# Antibody replacements against a Campylobacter YopX family protein

The target is a YopX family protein from Campylobacter, possibly a single domain.

Target sequence: MKLKDFDFRIWTGNKFTKQNDFKGYANGLDEYVCEIELWTGYFDKNGNKIYENDILKNVFLDEIYYITRNDTYKLVEIIIYDKDCSNNLYREKESAGIRLLEIFGSNKNMSVIGNIHENADLLGE

Its site combines hydrophobic residues with acidic and polar ones across strands, loops and helix. The binder is an antibody Fv.

Starting design: VH: QVQLVQSGAEVKKPGASVKVSCKASGYNFTSFILNWMRQAPGQGLEWMGWINPYKGTTKYADKFQGRVTFTLDTSISTAYMELSRLRSDDTAVYYCARARGSNRPFEYWGQGTLVTVSS VL: DVVMTQSPLSLPVTLGQPASISCRSSQSLSSDIARFGIHWYLQKPGQSPQLLIYKLPLRFSGVPDRFSGSGSGTDFTLKISRVEAEDVGVYYCMQGVQELLTFGQGTKLEIK

Folding the sequences together gives this model.
Amino acid sequence: MKLKDFDFRIWTGNKFTKQNDFKGYANGLDEYVCEIELWTGYFDKNGNKIYENDILKNVFLDEIYYITRNDTYKLVEIIIYDKDCSNNLYREKESAGIRLLEIFGSNKNMSVIGNIHENADLLGE
Amino acid sequence: QVQLVQSGAEVKKPGASVKVSCKASGYNFTSFILNWMRQAPGQGLEWMGWINPYKGTTKYADKFQGRVTFTLDTSISTAYMELSRLRSDDTAVYYCARARGSNRPFEYWGQGTLVTVSS
Amino acid sequence: DVVMTQSPLSLPVTLGQPASISCRSSQSLSSDIARFGIHWYLQKPGQSPQLLIYKLPLRFSGVPDRFSGSGSGTDFTLKISRVEAEDVGVYYCMQGVQELLTFGQGTKLEIK
């Protein structure tokens, strides 16, 4: 399987970089912790691709989703945050798999509102 | 563990009032909405309304507006439903239930409180 | 007010056979929005109601996968692929789309 067969983005520790830039400058990235973040195969309501480490809002359910990866099984894991009566976010005990994006209609009902690297505050942390 | 424990069965005469309690444990009482339902013998569930324990705000179903009052004692994590001017058709099991938030399902239910209204 | 109408009201089923319960709302709702506000409960004999399906079609924790929900628009369905003895009870749909919440009338499932 070749690298060009994947749709992904790279977090260099301080910015995102393109796949082509990564191939051309791989030796220059030795000094940084790089994260490869795969496209989930789904889009939000605005046509944006949904990547691993993205943070989404469900506009109808008023829920927040953090798209992450389960370290044990290396599968997409979606952490769900809801609001309590004081309007504080709380993390639901159970997480969901990638099919939540299909079941809840990500391209109709969700917007990418940030990512964990730049917008961790959106999870109330 | 989340628990909702309701007060015991009551027998009332028409025209009286009843106050049913719902004591919550296993979670932060003010963080989640409590709903009240009733179920007449052999009949279906009927939603009466909700109370937001953080804001103290309430919503009552139109049928019960003017006869029902929801109150709280947050110091003992307890909600109350008071129904006034009781009639024989108010005979029912009354339930409290916790929702995750507005327009959310009722995940946890109390055991129910039988209120019998008879002359 | 949204009226939720269930059918059938009585559902005798042979053990191991499938069962299907219908719930219809009195007001037209978009299929995507409406199903997010549809929830299903089971009240077993002598017990308080328990949540089965929420934000159609999600199953609540501990609910067996023989239970499934579907639907769009005004028509929603709860299905049991193979009825077991423990499934006996009254099934209720509830809408939470509007500010005033409403239950269906209930469907009593019995083993014949």

All structures and binding effects here are computed, and no antibody was made or tested. Binder residues are marked HC (heavy chain) or LC (light chain); unmarked residues are the target's. Numbering is sequential along each chain.

## HC Tyr54Ile

What does a branched aliphatic side chain do in CDR-H2?

Prediction: Predicted affinity is lower. HC Tyr54 rests against Cys85 and Ser86, whereas the variant cannot be placed reliably. A flat ring may fit this loop better. The starting design remains the running best.

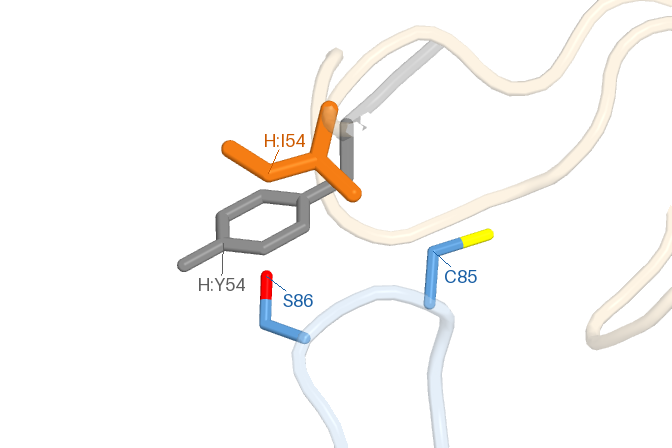
HC Tyr54Ile, with the old side chain gray, the new one orange, and target Cys85 and Ser86 blue. Throughout, dashed lines are the polar contacts of just the one model drawn; the description keeps to bonds found in a majority of the models.

## HC Arg104His and LC Asp32Tyr

What if rings replace charges in CDR-H3 and CDR-L1?

Prediction: The pair is predicted to destabilize the complex greatly and is dropped. HC Arg104 forms salt bridges with Glu63 and Asp82 and hydrogen-bonds to the Leu61 backbone; LC Asp32 grazes Lys108 and Asn109. No dependable binding geometry emerges. Lost charge complementarity at either position could be responsible.

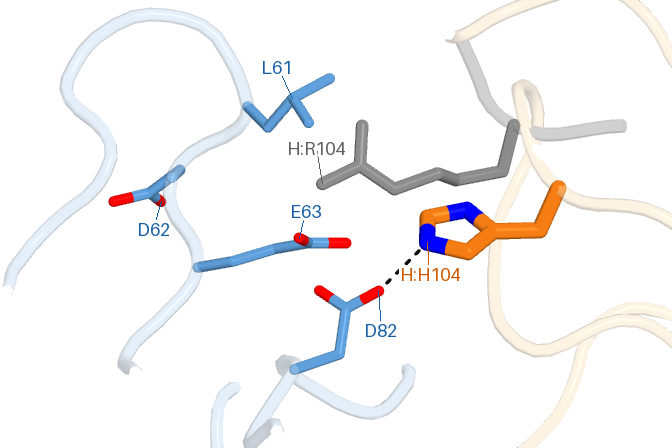
HC Arg104His near target Leu61, Glu63 and Asp82.

## HC Tyr54Phe

Does this CDR-H2 hydroxyl matter?

Prediction: Predicted affinity is essentially unchanged. Phenylalanine keeps the contacts with Cys85 and Ser86, suggesting that the ring does the work. Elsewhere, LC Lys55 gains a salt bridge with Glu92. The running best retains tyrosine.

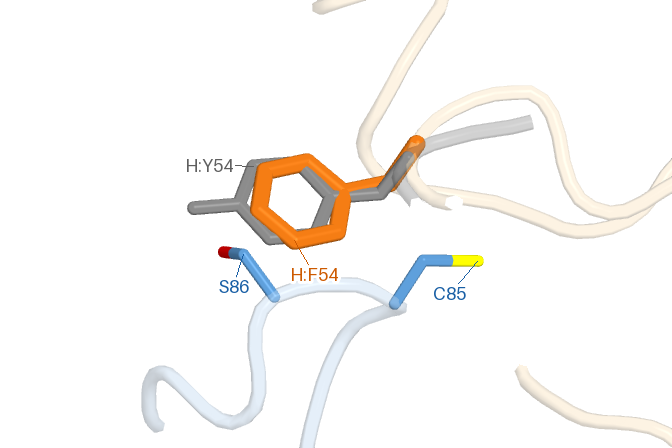
HC Tyr54Phe beside target Cys85 and Ser86.

## HC Ile33Val, HC Asn52Gly, HC Lys55Met and LC Arg35Trp

How do these CDR-H1, CDR-H2 and CDR-L1 replacements combine?

Prediction: They lower predicted affinity and are discarded. Originally, HC Asn52 lies against Cys85, HC Ile33 and HC Lys55 brush it, and LC Arg35 hydrogen-bonds to the Ile103 backbone. The variant's placement is uncertain, and no single cause can be identified.

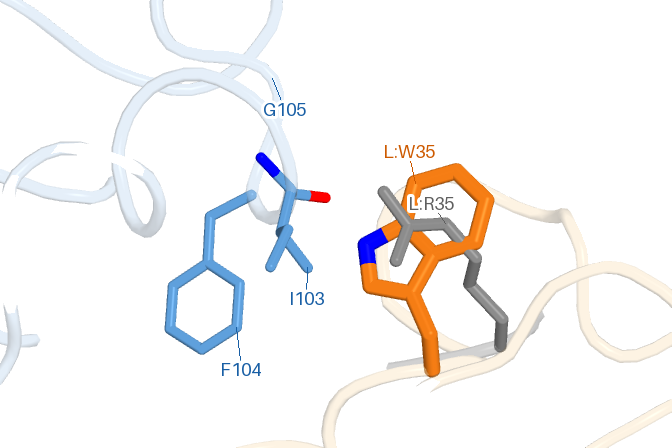
LC Arg35Trp near target Ile103, Phe104 and Gly105.

## HC Arg104His and LC Phe36Gln

What if the CDR-H3 histidine accompanies a CDR-L1 glutamine?

Prediction: Predicted affinity is far lower, so neither is kept. LC Phe36 nestles among Phe60, Leu61, Phe104 and Asn109. Removing both this ring and the arginine's charge may weaken neighboring anchors together, although the new contacts cannot be resolved.

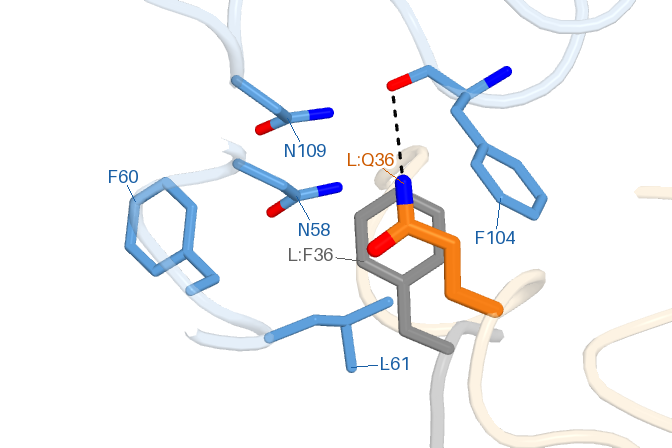
LC Phe36Gln among target Asn58, Phe60, Leu61 and Phe104.

## LC Lys55Ala and LC Pro57Leu

How does CDR-L2 respond to alanine and leucine?

Prediction: The variant is predicted to destabilize the complex and is set aside. LC Lys55 contacts Leu61 and pairs with Glu63, while LC Pro57 meets Ile103. Losing the salt bridge is a plausible cost, but there is no trustworthy new arrangement to inspect.

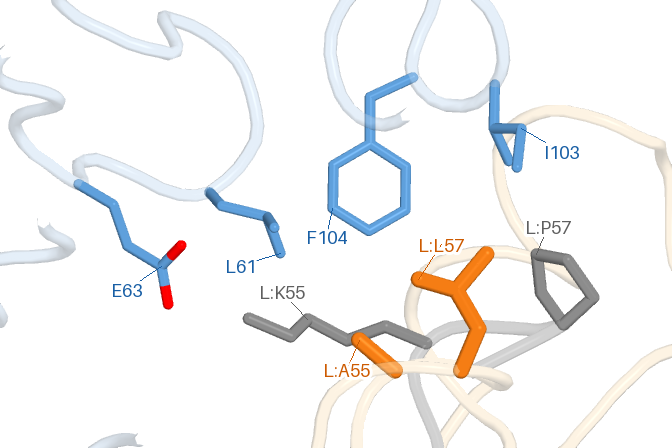
LC Lys55Ala and LC Pro57Leu with target Leu61, Glu63, Ile103 and Phe104.

## HC Arg104Tyr and LC Phe36Thr

Do hydroxyl-bearing residues suit these CDR-H3 and CDR-L1 positions?

Prediction: Predicted affinity falls sharply, leaving the running best unchanged. Tyrosine cannot reproduce the salt bridges to Glu63 and Asp82, and threonine offers less surface to Phe60, Leu61 and Phe104. Either could contribute; the binding mode is unresolved.

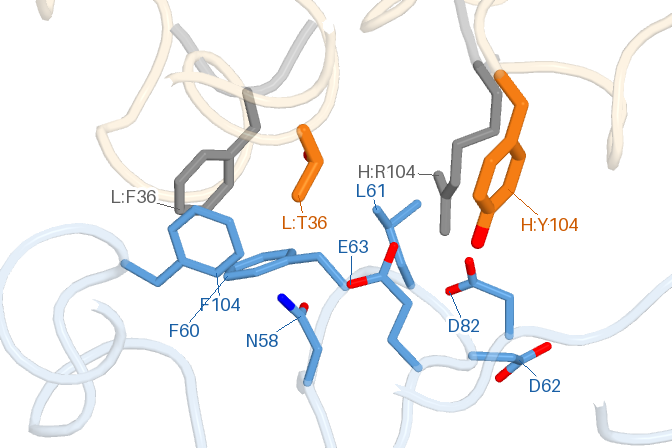
HC Arg104Tyr and LC Phe36Thr with target Phe60, Leu61, Glu63, Asp82 and Phe104.

## HC Thr30Leu, HC Pro53Ile, HC Tyr54Val and HC Lys55Met

What do nonpolar replacements across CDR-H1 and CDR-H2 bring?

Prediction: Strong destabilization is predicted, and none is retained. HC Tyr54 sits against Cys85 and Ser86, while the other original residues only skim Cys85. The variant has no reliable fit. Losing the ring may hurt, as may altering the loop's proline.

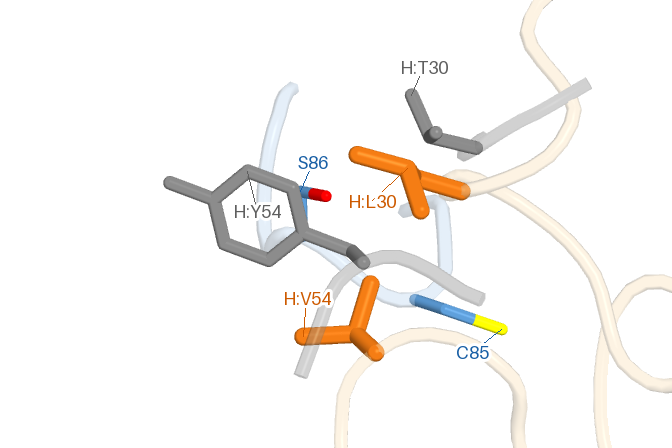
HC Tyr54Val and HC Thr30Leu near target Cys85 and Ser86.

## LC Asp32Thr

Does this CDR-L1 charge matter?

Prediction: Threonine gives lower predicted affinity, so aspartate stays. Aspartate lightly touches Lys108 and Asn109; threonine grazes only Asn109. Lost attraction to Lys108 may explain the cost, which comes despite a new salt bridge between LC Lys55 and Glu92.

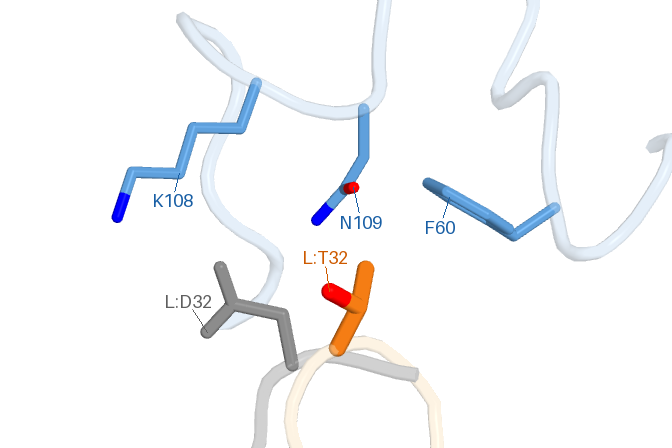
LC Asp32Thr near target Phe60, Lys108 and Asn109.

## HC Ile33Pro and LC Ile33Gln

What follows from replacing an isoleucine in each chain's first CDR?

Prediction: The pair is predicted to stabilize the complex and becomes the running best. HC Pro33 packs against Cys85, which isoleucine scarcely reached. LC Gln33 preserves the Phe60 contact and adds Asn109, a suitable polar neighbor for its amide. Either replacement, or both, may account for the gain.

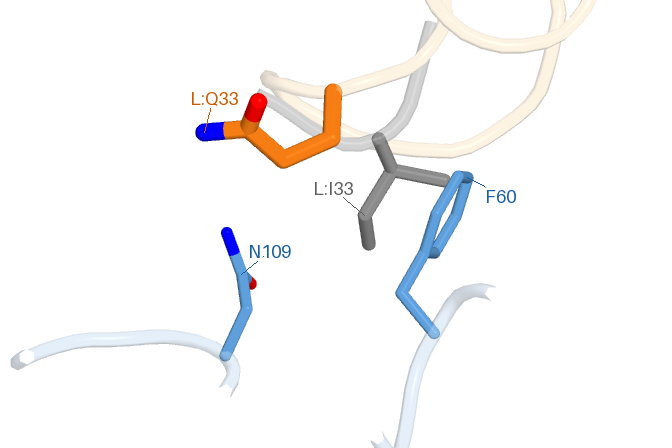
LC Ile33Gln beside target Phe60 and Asn109.

## LC Pro57Phe

How does an aromatic ring fare in CDR-L2?

Prediction: Predicted affinity is higher, and the replacement is carried forward. Proline contacts Ile103, whereas phenylalanine spans Leu100, Ile103 and Phe104, probably burying more of this hydrophobic helix face. LC Leu58 loses its Phe104 contact, but HC Arg100 gains a salt bridge with Glu94, and LC Tyr54 gains hydrogen bonds to Glu92 and Glu94.

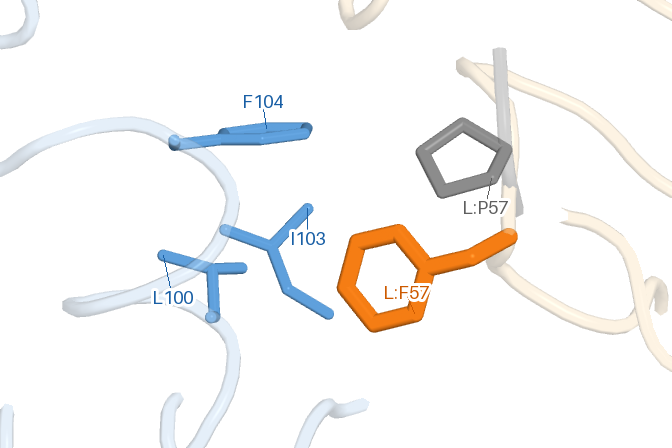
LC Pro57Phe with target Leu100, Ile103 and Phe104.

## HC Ser31Gln, HC Phe32Gly, LC Tyr54Ala and LC Leu58Val

What happens when CDR-H1 changes alongside CDR-L2 and its adjoining framework?

Prediction: The combination is predicted to destabilize the complex severely and is rejected. In the running best, HC Ser31 contacts Asp84 and shares a backbone hydrogen bond with Cys85, while HC Phe32 meets Tyr90. LC Tyr54 engages Glu92 and Glu94; LC Leu58 brushes Ile80 and Ala96. Removing the aromatic rings may be costly, though the resulting geometry is uncertain.

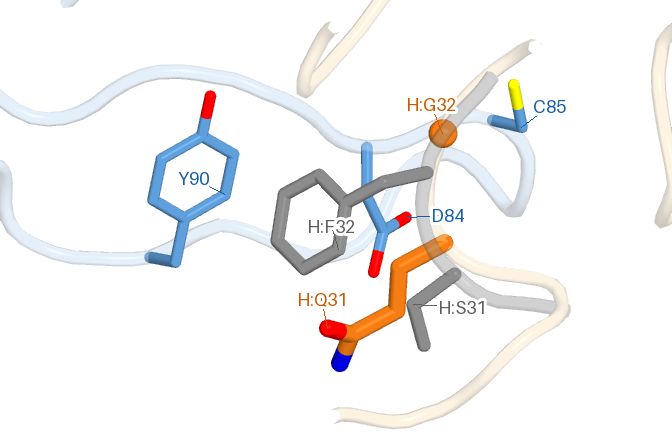
HC Ser31Gln and HC Phe32Gly near target Asp84, Cys85 and Tyr90.

## HC Arg104Lys

What does a different positive side chain do in CDR-H3?

Prediction: Predicted affinity holds about level, and arginine stays. Lysine makes no persistent target contact, so arginine's bonds to Leu61, Glu63 and Asp82 appear dispensable here. Positive charge near this acidic patch may suffice, but histidine and tyrosine were never tried alone.

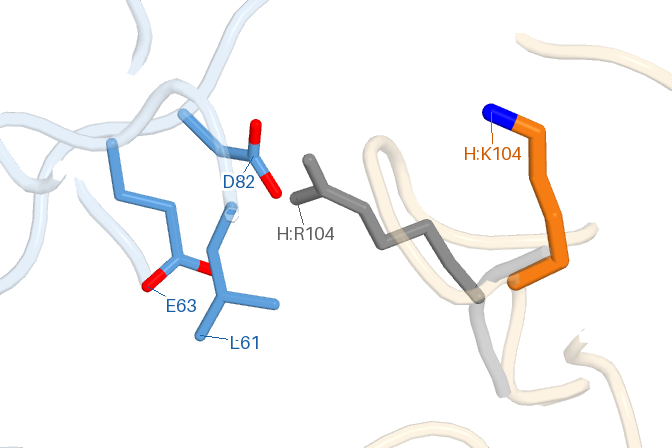
HC Arg104Lys near target Leu61, Glu63 and Asp82.

## LC Phe36Gln and LC Val97Phe

What if the CDR-L1 glutamine accompanies a CDR-L3 phenylalanine?

Prediction: Together they raise predicted affinity and join the running best. LC Gln36 retains Phe104 but gives up Phe60 and Leu61, and neither residue at LC position 97 steadily touches the target. LC Gln33 picks up Leu61, while HC Arg100 loses its Glu92 salt bridge. These contacts do not explain the gain. The earlier glutamine variant had a different partner and background, so context evidently matters.

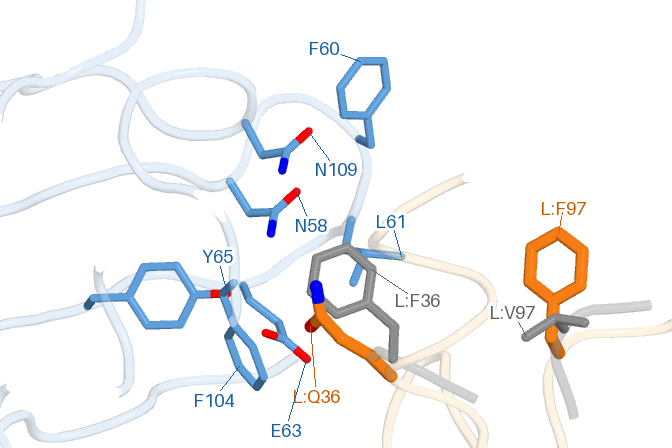
LC Phe36Gln and LC Val97Phe with target Asn58, Phe60, Leu61 and Phe104.

## HC Asn103Ala, LC Arg35Val, LC Gly37Val and LC Gly96Ser

How do compact side chains fare across CDR-H3, CDR-L1 and CDR-L3?

Prediction: This set is predicted to stabilize the complex and is adopted. HC Ala103 settles against Leu61, which asparagine only grazed. LC Val35 and LC Val37 reach Ile103 and Phe60 respectively, from positions lacking steady contacts in the previous running best; LC position 96 still has none.

LC Gln36 adds Phe60, Leu61 and a hydrogen bond to Asn58, while packing is lost between LC Asp32 and Asn109 and between LC Gln33 and Leu61. Broader hydrophobic coverage plausibly explains the gain, though no replacement is isolated.

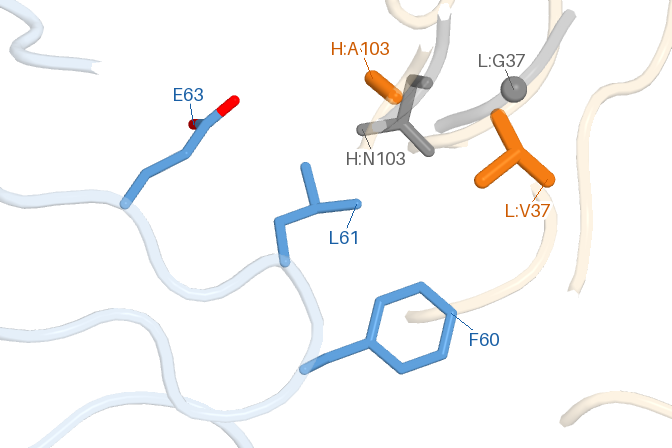
HC Asn103Ala and LC Gly37Val near target Phe60, Leu61 and Glu63.

## LC Gln36Leu and LC Ser61Gln

What if CDR-L1 loses an amide and CDR-L2 gains one?

Prediction: Predicted affinity drops, and the running best stands. LC Leu36 still contacts Phe60, Leu61 and Phe104 but loses the hydrogen bonds to Asn58 and the Phe104 backbone. LC Gln61 keeps a backbone hydrogen bond to Glu94 and adds packing there. The lost bonds seem the likelier cause, though either replacement could contribute.

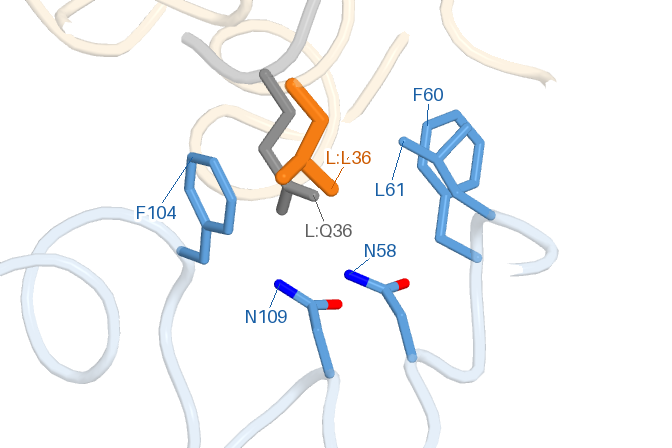
LC Gln36Leu among target Asn58, Phe60, Leu61 and Phe104.

## The overall best design

The best design combines HC Ile33Pro and HC Asn103Ala with the LC replacements Ile33Gln, Arg35Val, Phe36Gln, Gly37Val, Pro57Phe, Gly96Ser and Val97Phe. Its predicted affinity is far higher than the starting design's, and its interface is modelled with confidence.

Final design: VH: QVQLVQSGAEVKKPGASVKVSCKASGYNFTSFPLNWMRQAPGQGLEWMGWINPYKGTTKYADKFQGRVTFTLDTSISTAYMELSRLRSDDTAVYYCARARGSARPFEYWGQGTLVTVSS VL: DVVMTQSPLSLPVTLGQPASISCRSSQSLSSDQAVQVIHWYLQKPGQSPQLLIYKLFLRFSGVPDRFSGSGSGTDFTLKISRVEAEDVGVYYCMQSFQELLTFGQGTKLEIK

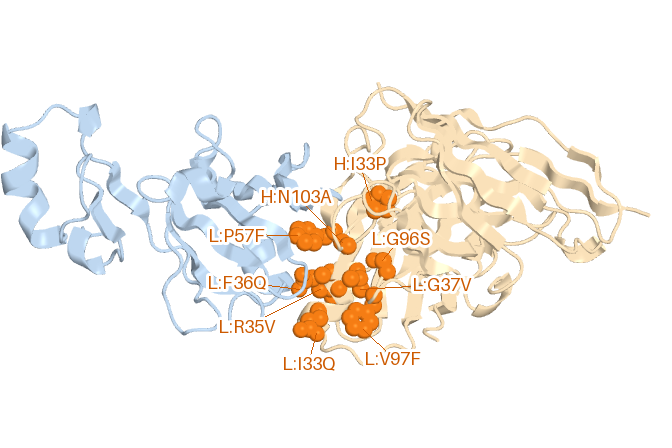
The final complex, with the target pale blue, the binder pale orange and changed side chains as orange spheres.

## What this target wants from a binder

The predictions favor covering the hydrophobic patch while satisfying its polar rim. Phenylalanine at LC position 57, against the helix, has the clearest support. Combined replacements support LC Val35, LC Val37 and HC Ala103 for packing, with LC Gln33 and LC Gln36 hydrogen-bonding to Asn109 and Asn58.

Around Cys85 and Tyr90, they favor an aromatic ring at HC position 54, alongside HC Pro33 and HC Phe32. Complementary charges complete the modelled interface: LC Asp32 faces Lys108, while LC Lys55 and HC Arg100 meet the glutamates, aided by hydrogen bonds from LC Tyr54.

The predictions argue against an aliphatic residue at HC position 54 and against neutralizing LC Asp32. Less certainly, because the evidence comes from combinations, they discourage removing the rings of HC Phe32 and LC Tyr54, the positive charges of HC Arg104 and LC Lys55, or the amide of LC Gln36.